# Editing a nanobody against a DUF2383 domain-containing protein

The target is a DUF2383 domain-containing protein from Eubacteriales.

Target sequence: MQLSQKEKMLLEDLKSHEQMFAQKCSEFANQAQDPQLKQIFQNMAQHEQQHVRKIDQSLSQTSGTSGQSQGMTGQKDSMLCHDMLSTEKYLSGAYNTVIFEIQDTSLRQDLNSIQSEKQRQGEEIFRYMQSKGMYTVH

Starting nanobody, numbered sequentially rather than by an antibody scheme: QLQLVESGGGLVQAGGSLRLSCTASGSTYNMGWFRQGPGKEREFVAYIARFSGSTYYADSVKGRFTISRDNAKNTLYLQMNSLKSEDTAVYYCAARVFGFPPADYVWGKGTRVTVSS

In silico complex, binder last:
């Protein structure tokens, strides 16, 4: 099924978000001091690159993205976790919004799978934070 | 508070060219141009993805208009060639901004283009 212009632009938006997120995951993996957290962010970066490729297949584009993000100052591991959770929450919402605009059922199912994966990634970060006592008491 | 400021609109004769600019006050990713002609709804014109550079055009402008961006200047451009009276409209810059509600744009105030015969 051929994508409408609106669908193409929304998928480009998701792709751009995933490209930014993949780069952020890699940068945060470099910044994290705890090896366990480094591995969590490295795995996330790999999964986000897979999401970019899945979206590219629907757009009929080759993968081969290279995003540049600004350098980041050193941050505590807890701040990296909070930032990643916020980003996952935002991106999960973007998938939810786009899914209602897609005509093709198979593509909707693919996007649903990616959104579910983001919630699981968020749980992994939360459990890591819990194990390290990285809570903010309110 | 991201702001988009368009410029470059004006009066031009049919067959002529005009270049619109849109400067963003902060970080954006995907950006585009929309237009609203007299008595018409706002319509899509062109779109560019920040990272891949992929471009998309409405059929009515394909081959005549070129969208581009200069990330160092935070500026989006629309080169409009072979202008027709049907291109008369207010042209709006639109941007996707990380953290802004999904599927929503930040909009500029618009710049008027009038194509005379």

All structures and binding effects described here are computed, and none has been measured experimentally.

## 1. N30R + Y56N

The first mutant, N30R + Y56N, is predicted to destabilize the complex relative to the starting design. Before the edits, binder Asn30 hydrogen-bonds to target Asp13, Ser16 and the Glu12 backbone, while binder Tyr56 rests against target Lys8 and Glu12 and hydrogen-bonds to Glu12 and Gln61. The mutant cannot be placed reliably, so its contacts are unknown. Arginine may be too long for the polar network, or asparagine too small to replace the ring.

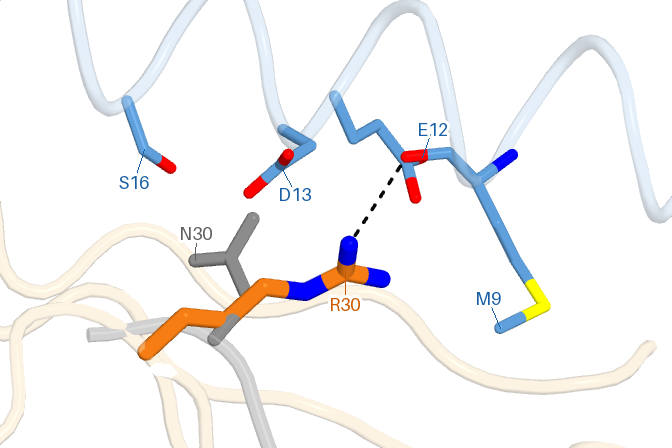
N30R near target Glu12, Asp13 and Ser16, with the old side chain gray, the new one orange and target residues blue. Each close-up shows one of several predicted models, with close polar atoms joined by dashes; some don't hold up in repeat predictions, and the text doesn't count them.

## 2. A49M + S54E

With A49M + S54E, computed binding goes down. Binder Ala49 only grazes target Glu12 and Ser16, and binder Ser54 hydrogen-bonds to target Gln61. The mutant's geometry is uncertain, but methionine could crowd the helix, and glutamate could bring an unfavorable charge near target Glu12.

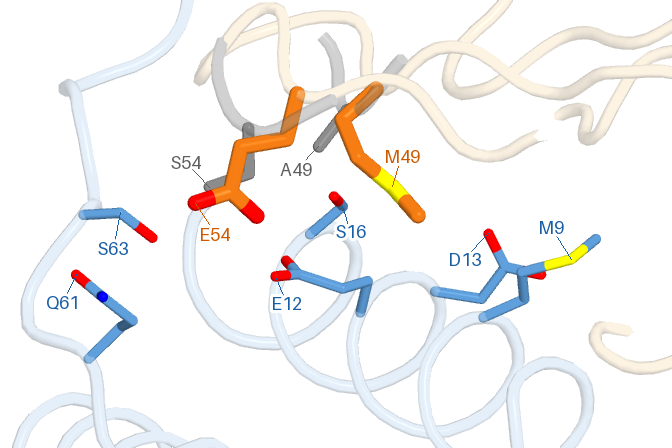
A49M + S54E with target Glu12, Ser16 and Gln61.

## 3. A49V + F98S + G99Y

The edits A49V + F98S + G99Y weaken the modelled interaction. In the starting design, binder Phe98 lies against target His17, Met20, Thr87 and Tyr90, whereas binder Ala49 and Gly99 make only marginal contact. No dependable complex emerges for the mutant. Losing the Phe98 ring is a plausible cause, although extra bulk at either of the small residues could also contribute.

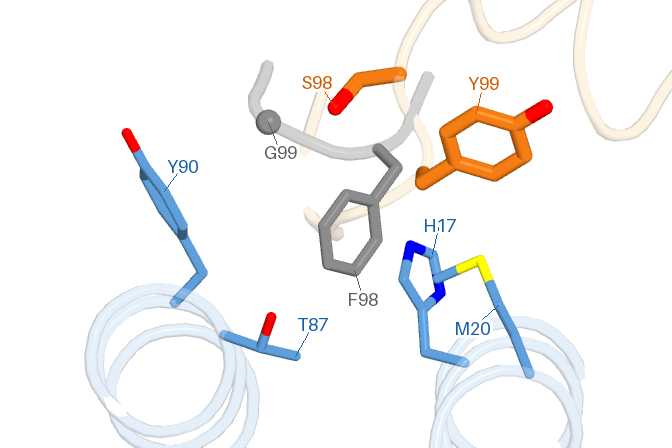
F98S + G99Y with target His17, Met20, Thr87 and Tyr90.

## 4. P102Q

Predicted binding is reduced by the single edit P102Q. Binder Pro102 sits against target Tyr90, Gly93, Ala94 and Thr97. Where the glutamine would lie is unresolved, but its polar amide is probably a poor match for this largely nonpolar surface. The starting design remains the best so far.

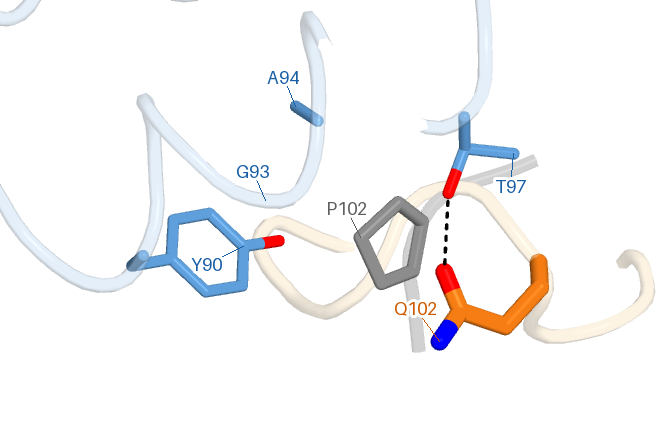
P102Q beside target Tyr90, Gly93, Ala94 and Thr97.

## 5. Y47W + F100L

The modelled interface improves greatly with Y47W + F100L. Binder Tyr47 touches target Met9 and hydrogen-bonds to Asp13; tryptophan gives up that bond but covers both Met9 and Glu12. Binder residue 100 keeps its hydrogen bond to target Tyr90, which it makes through the backbone.

Elsewhere, binder Ser52 gains a hydrogen bond to target Glu12 and binder Tyr56 reaches target Met9, while binder Pro102 leaves target Tyr90 and Gly93. Better packing around Met9 may help, but the benefit could equally come from the leucine. Both edits are carried forward.

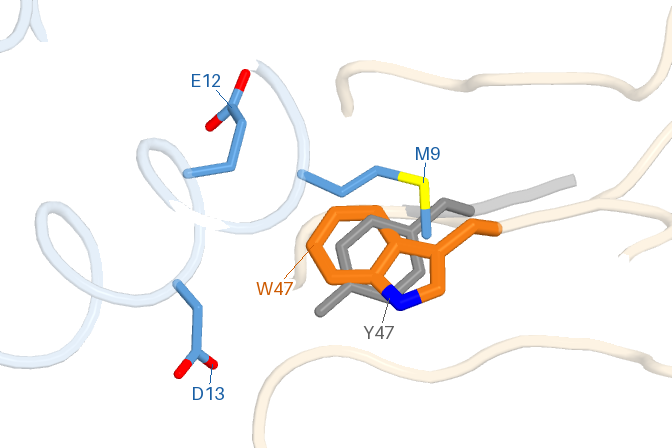
Y47W with target Met9, Glu12 and Asp13.

## 6. F98M + L100D + A103R

Adding F98M + L100D + A103R to the best design so far sends computed binding sharply down. Beforehand, binder Phe98 contacts target His17, Thr87 and Tyr90, the binder's Leu100 backbone bonds to Tyr90, and binder Ala103 just brushes target Leu10. The mutant has no trustworthy placement. Removing a ring while adding two charged groups near nonpolar surface may be costly, though the effects cannot be separated.

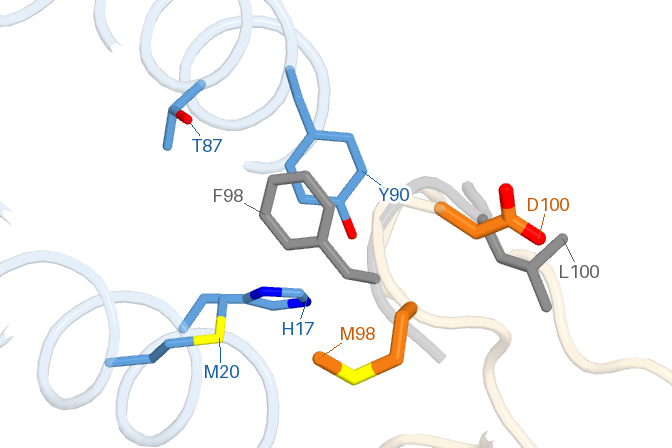
F98M + L100D near target His17, Met20, Thr87 and Tyr90.

## 7. Y29N + F51L + L100N

The mutant Y29N + F51L + L100N is predicted to destabilize the complex severely. Binder Tyr29 normally covers target His17 and Met20, and binder Phe51 meets target Ser16, Met20, Ser66 and Gly67. The new contacts cannot be assigned with confidence. Both rings flanking Met20 disappear, which may leave it poorly covered, and the asparagine at binder position 100 may add its own penalty.

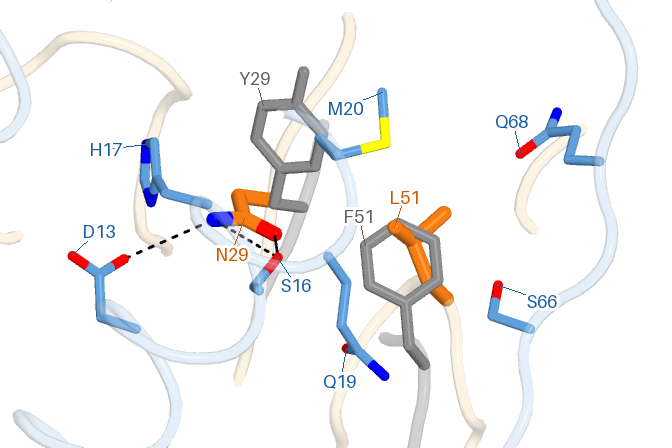
Y29N + F51L with target Ser16, His17, Gln19 and Met20.

## 8. W47F

Predicted binding is essentially unchanged by W47F. Like tryptophan, binder Phe47 contacts target Met9 and Glu12, suggesting that a single ring is enough here. Nearby hydrogen bonds rearrange: binder Ser52 and Ser54 lose theirs to target Glu12, for example, while binder Tyr56 gains one to target Gln61. The best design so far retains Trp47.

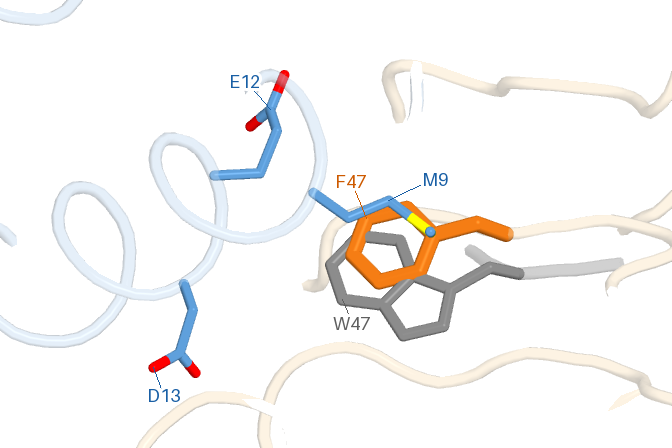
W47F beside target Met9, Glu12 and Asp13.

## 9. W47Y + R96T

With W47Y + R96T, the modelled interaction gets much weaker. Binder Trp47 lies on target Met9 and Glu12, and binder Arg96 forms a salt bridge with target Asp13. The mutant's arrangement is uncertain, but short, neutral threonine cannot preserve that bridge. Since Tyr47 fits the starting interface, the loss of arginine is the likelier cause, although this mutant does not isolate it.

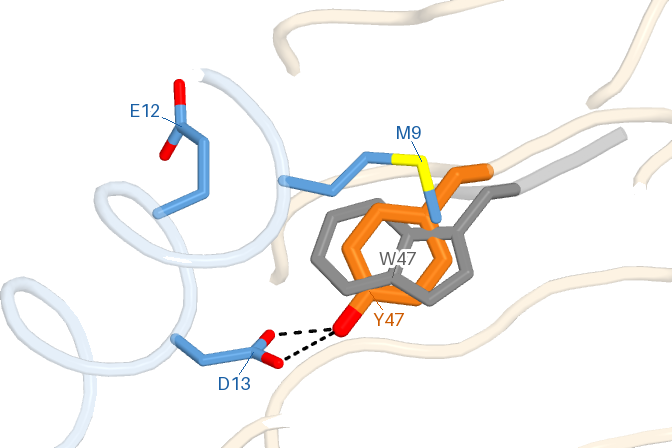
W47Y with target Met9, Glu12 and Asp13.

## 10. Y29L

Computed binding goes up with Y29L. Binder Leu29 touches the same target residues as the tyrosine, His17 and Met20, and binder Phe98 gains contact with target Leu91. The site therefore seems to need neither a ring nor a hydroxyl, and a compact hydrophobic group may let its neighbors settle better. Leu29 joins Trp47 and Leu100 in the best design so far.

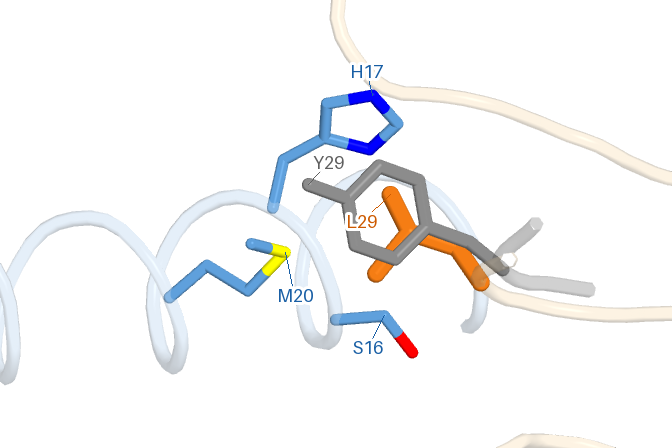
Y29L near target Ser16, His17 and Met20.

## 11. L29F + R96K + F98W

The modelled interface deteriorates greatly with L29F + R96K + F98W. Binder Phe29 still meets target His17 and Met20, and binder Lys96 still forms a salt bridge with target Asp13. Binder Trp98 keeps target His17, Thr87 and Tyr90 but loses Met20 and Leu91, while binder Pro102 parts from target Val98. The larger rings may fit less well, but these modest contact changes do not fully explain so large a decline.

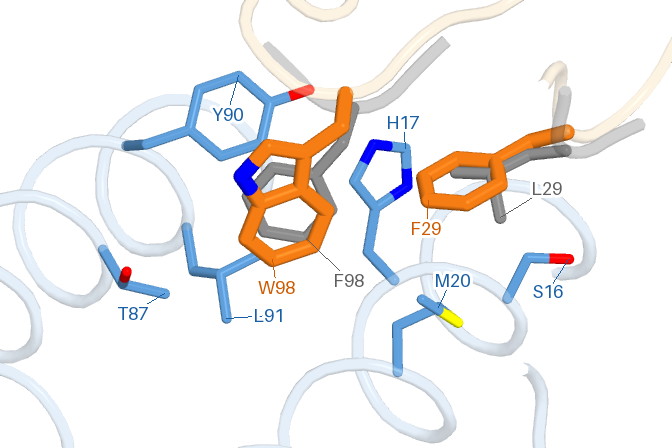
L29F + F98W with target His17, Met20, Tyr90 and Leu91.

## 12. S52N

The edit S52N reduces predicted binding. Binder Ser52 hydrogen-bonds to target Glu12, whereas asparagine bonds to target Gln61 instead. Binder Asn30 also exchanges its bond to target Asp13 for one to the Glu12 backbone. Trading a charged partner on a helix for a neutral one in a loop may be unfavorable, and Ser52 stays.

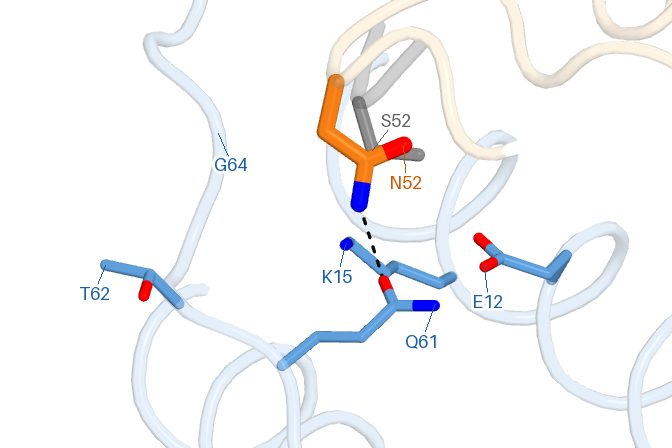
S52N near target Glu12, Lys15 and Gln61.

## 13. W47Y + S54T + P102L

Together, W47Y + S54T + P102L are predicted to stabilize the complex. Binder Pro102 contacts target Ala94, Thr97 and Val98. Leucine lets go of Thr97 but extends to target Asp13, Leu14 and His17, spanning two helical segments.

Binder Tyr47 keeps the contacts with target Met9 and Glu12 and adds hydrogen bonds to Asp13 and the Met9 backbone. Binder Thr54 retains serine's bond to target Gln61 but rests against Glu12 instead of bonding to it. The hydrophobic reach of leucine is an attractive explanation, given the decline with glutamine at the same position, but no edit is tested alone. All three are carried forward.

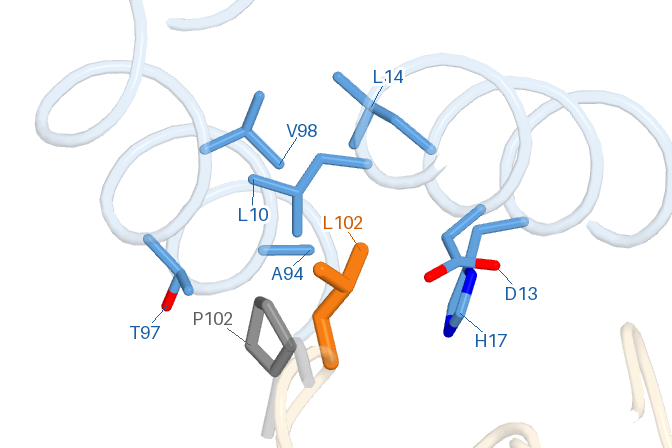
P102L among target Asp13, Leu14, His17, Ala94 and Val98.

## 14. R96Q

The modelled interaction gets weaker with R96Q. Binder Gln96 still touches target Asp13, but a hydrogen bond replaces the salt bridge. Binder Tyr47 also loses its bond to the target's Met9 backbone, and binder Leu102 loses target Val98. Positive charge appears useful here, although the lysine in mutant 11 shows that keeping it is no guarantee when other residues change. Arg96 is retained.

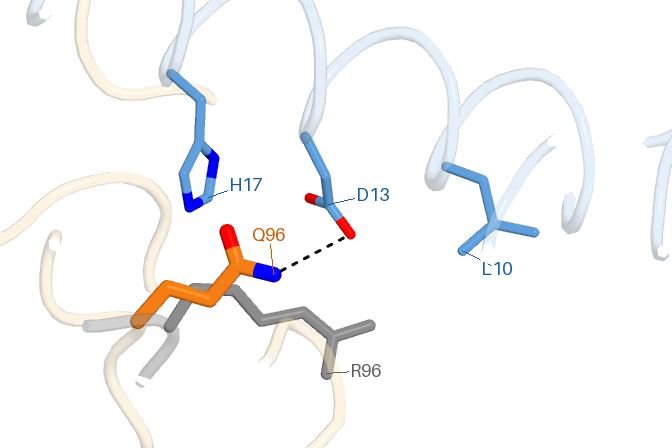
R96Q with target Leu10, Asp13 and His17.

## 15. F51L

Computed binding goes down with F51L. Binder Phe51 lies across target Ser16 and Gln19, while leucine reaches only Gln19. Binder Tyr47 loses its contact with target Glu12 and its bond to the Met9 backbone, although binder Tyr56 regains Glu12. The broad ring probably covers this stretch of helix better, and the edit is not kept.

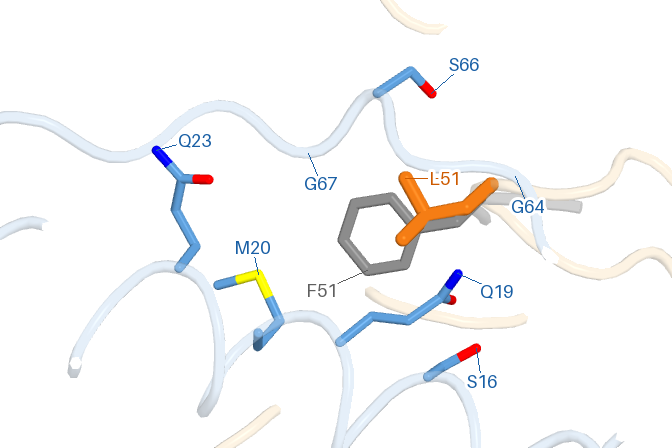
F51L beside target Ser16, Gln19 and Met20.

## What the target wants from a binder

The best design overall is mutant 13, whose predicted binding is greatly improved over the start. It carries Y29L + S54T + F100L + P102L, with position 47 back at its original tyrosine.

Final sequence: QLQLVESGGGLVQAGGSLRLSCTASGSTLNMGWFRQGPGKEREFVAYIARFSGTTYYADSVKGRFTISRDNAKNTLYLQMNSLKSEDTAVYYCAARVFGLPLADYVWGKGTRVTVSS

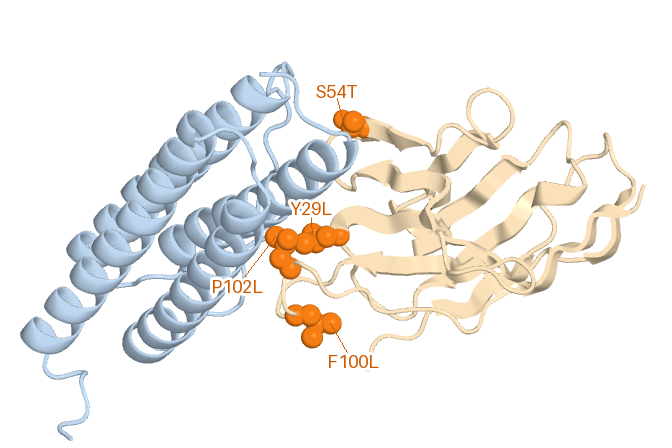
The final complex, with the target pale blue, the binder pale orange and the side chains of Y29L + S54T + F100L + P102L as orange spheres.

The predictions favor well-sized hydrophobic side chains along the target's helices. Binder Leu29 and Phe98 cover target His17 and Met20, with Phe98 also reaching Thr87 and Tyr90. Binder Leu102 spans from target Leu14 to Ala94 and Val98, and binder Leu100 holds target Tyr90 through its backbone. The preferred shape depends on the site: leucine outperforms tyrosine at binder position 29 but falls short of phenylalanine at 51.

Around the target's acidic Glu12 and Asp13, the predictions favor a positive Arg96 and small hydrogen-bonding residues, Asn30 and Ser52, on the binder, with Thr54 linking to target Gln61. An aromatic residue at binder position 47 covers target Met9, and tyrosine, tryptophan and phenylalanine all appear acceptable.

Single edits argue against glutamine at binder position 96 or 102 and asparagine at 52. Combined edits suggest, less firmly, avoiding replacement of Asn30, Tyr56 or Phe98, added bulk at 49 or 99, a negative charge at 54, and polar or charged side chains at 100.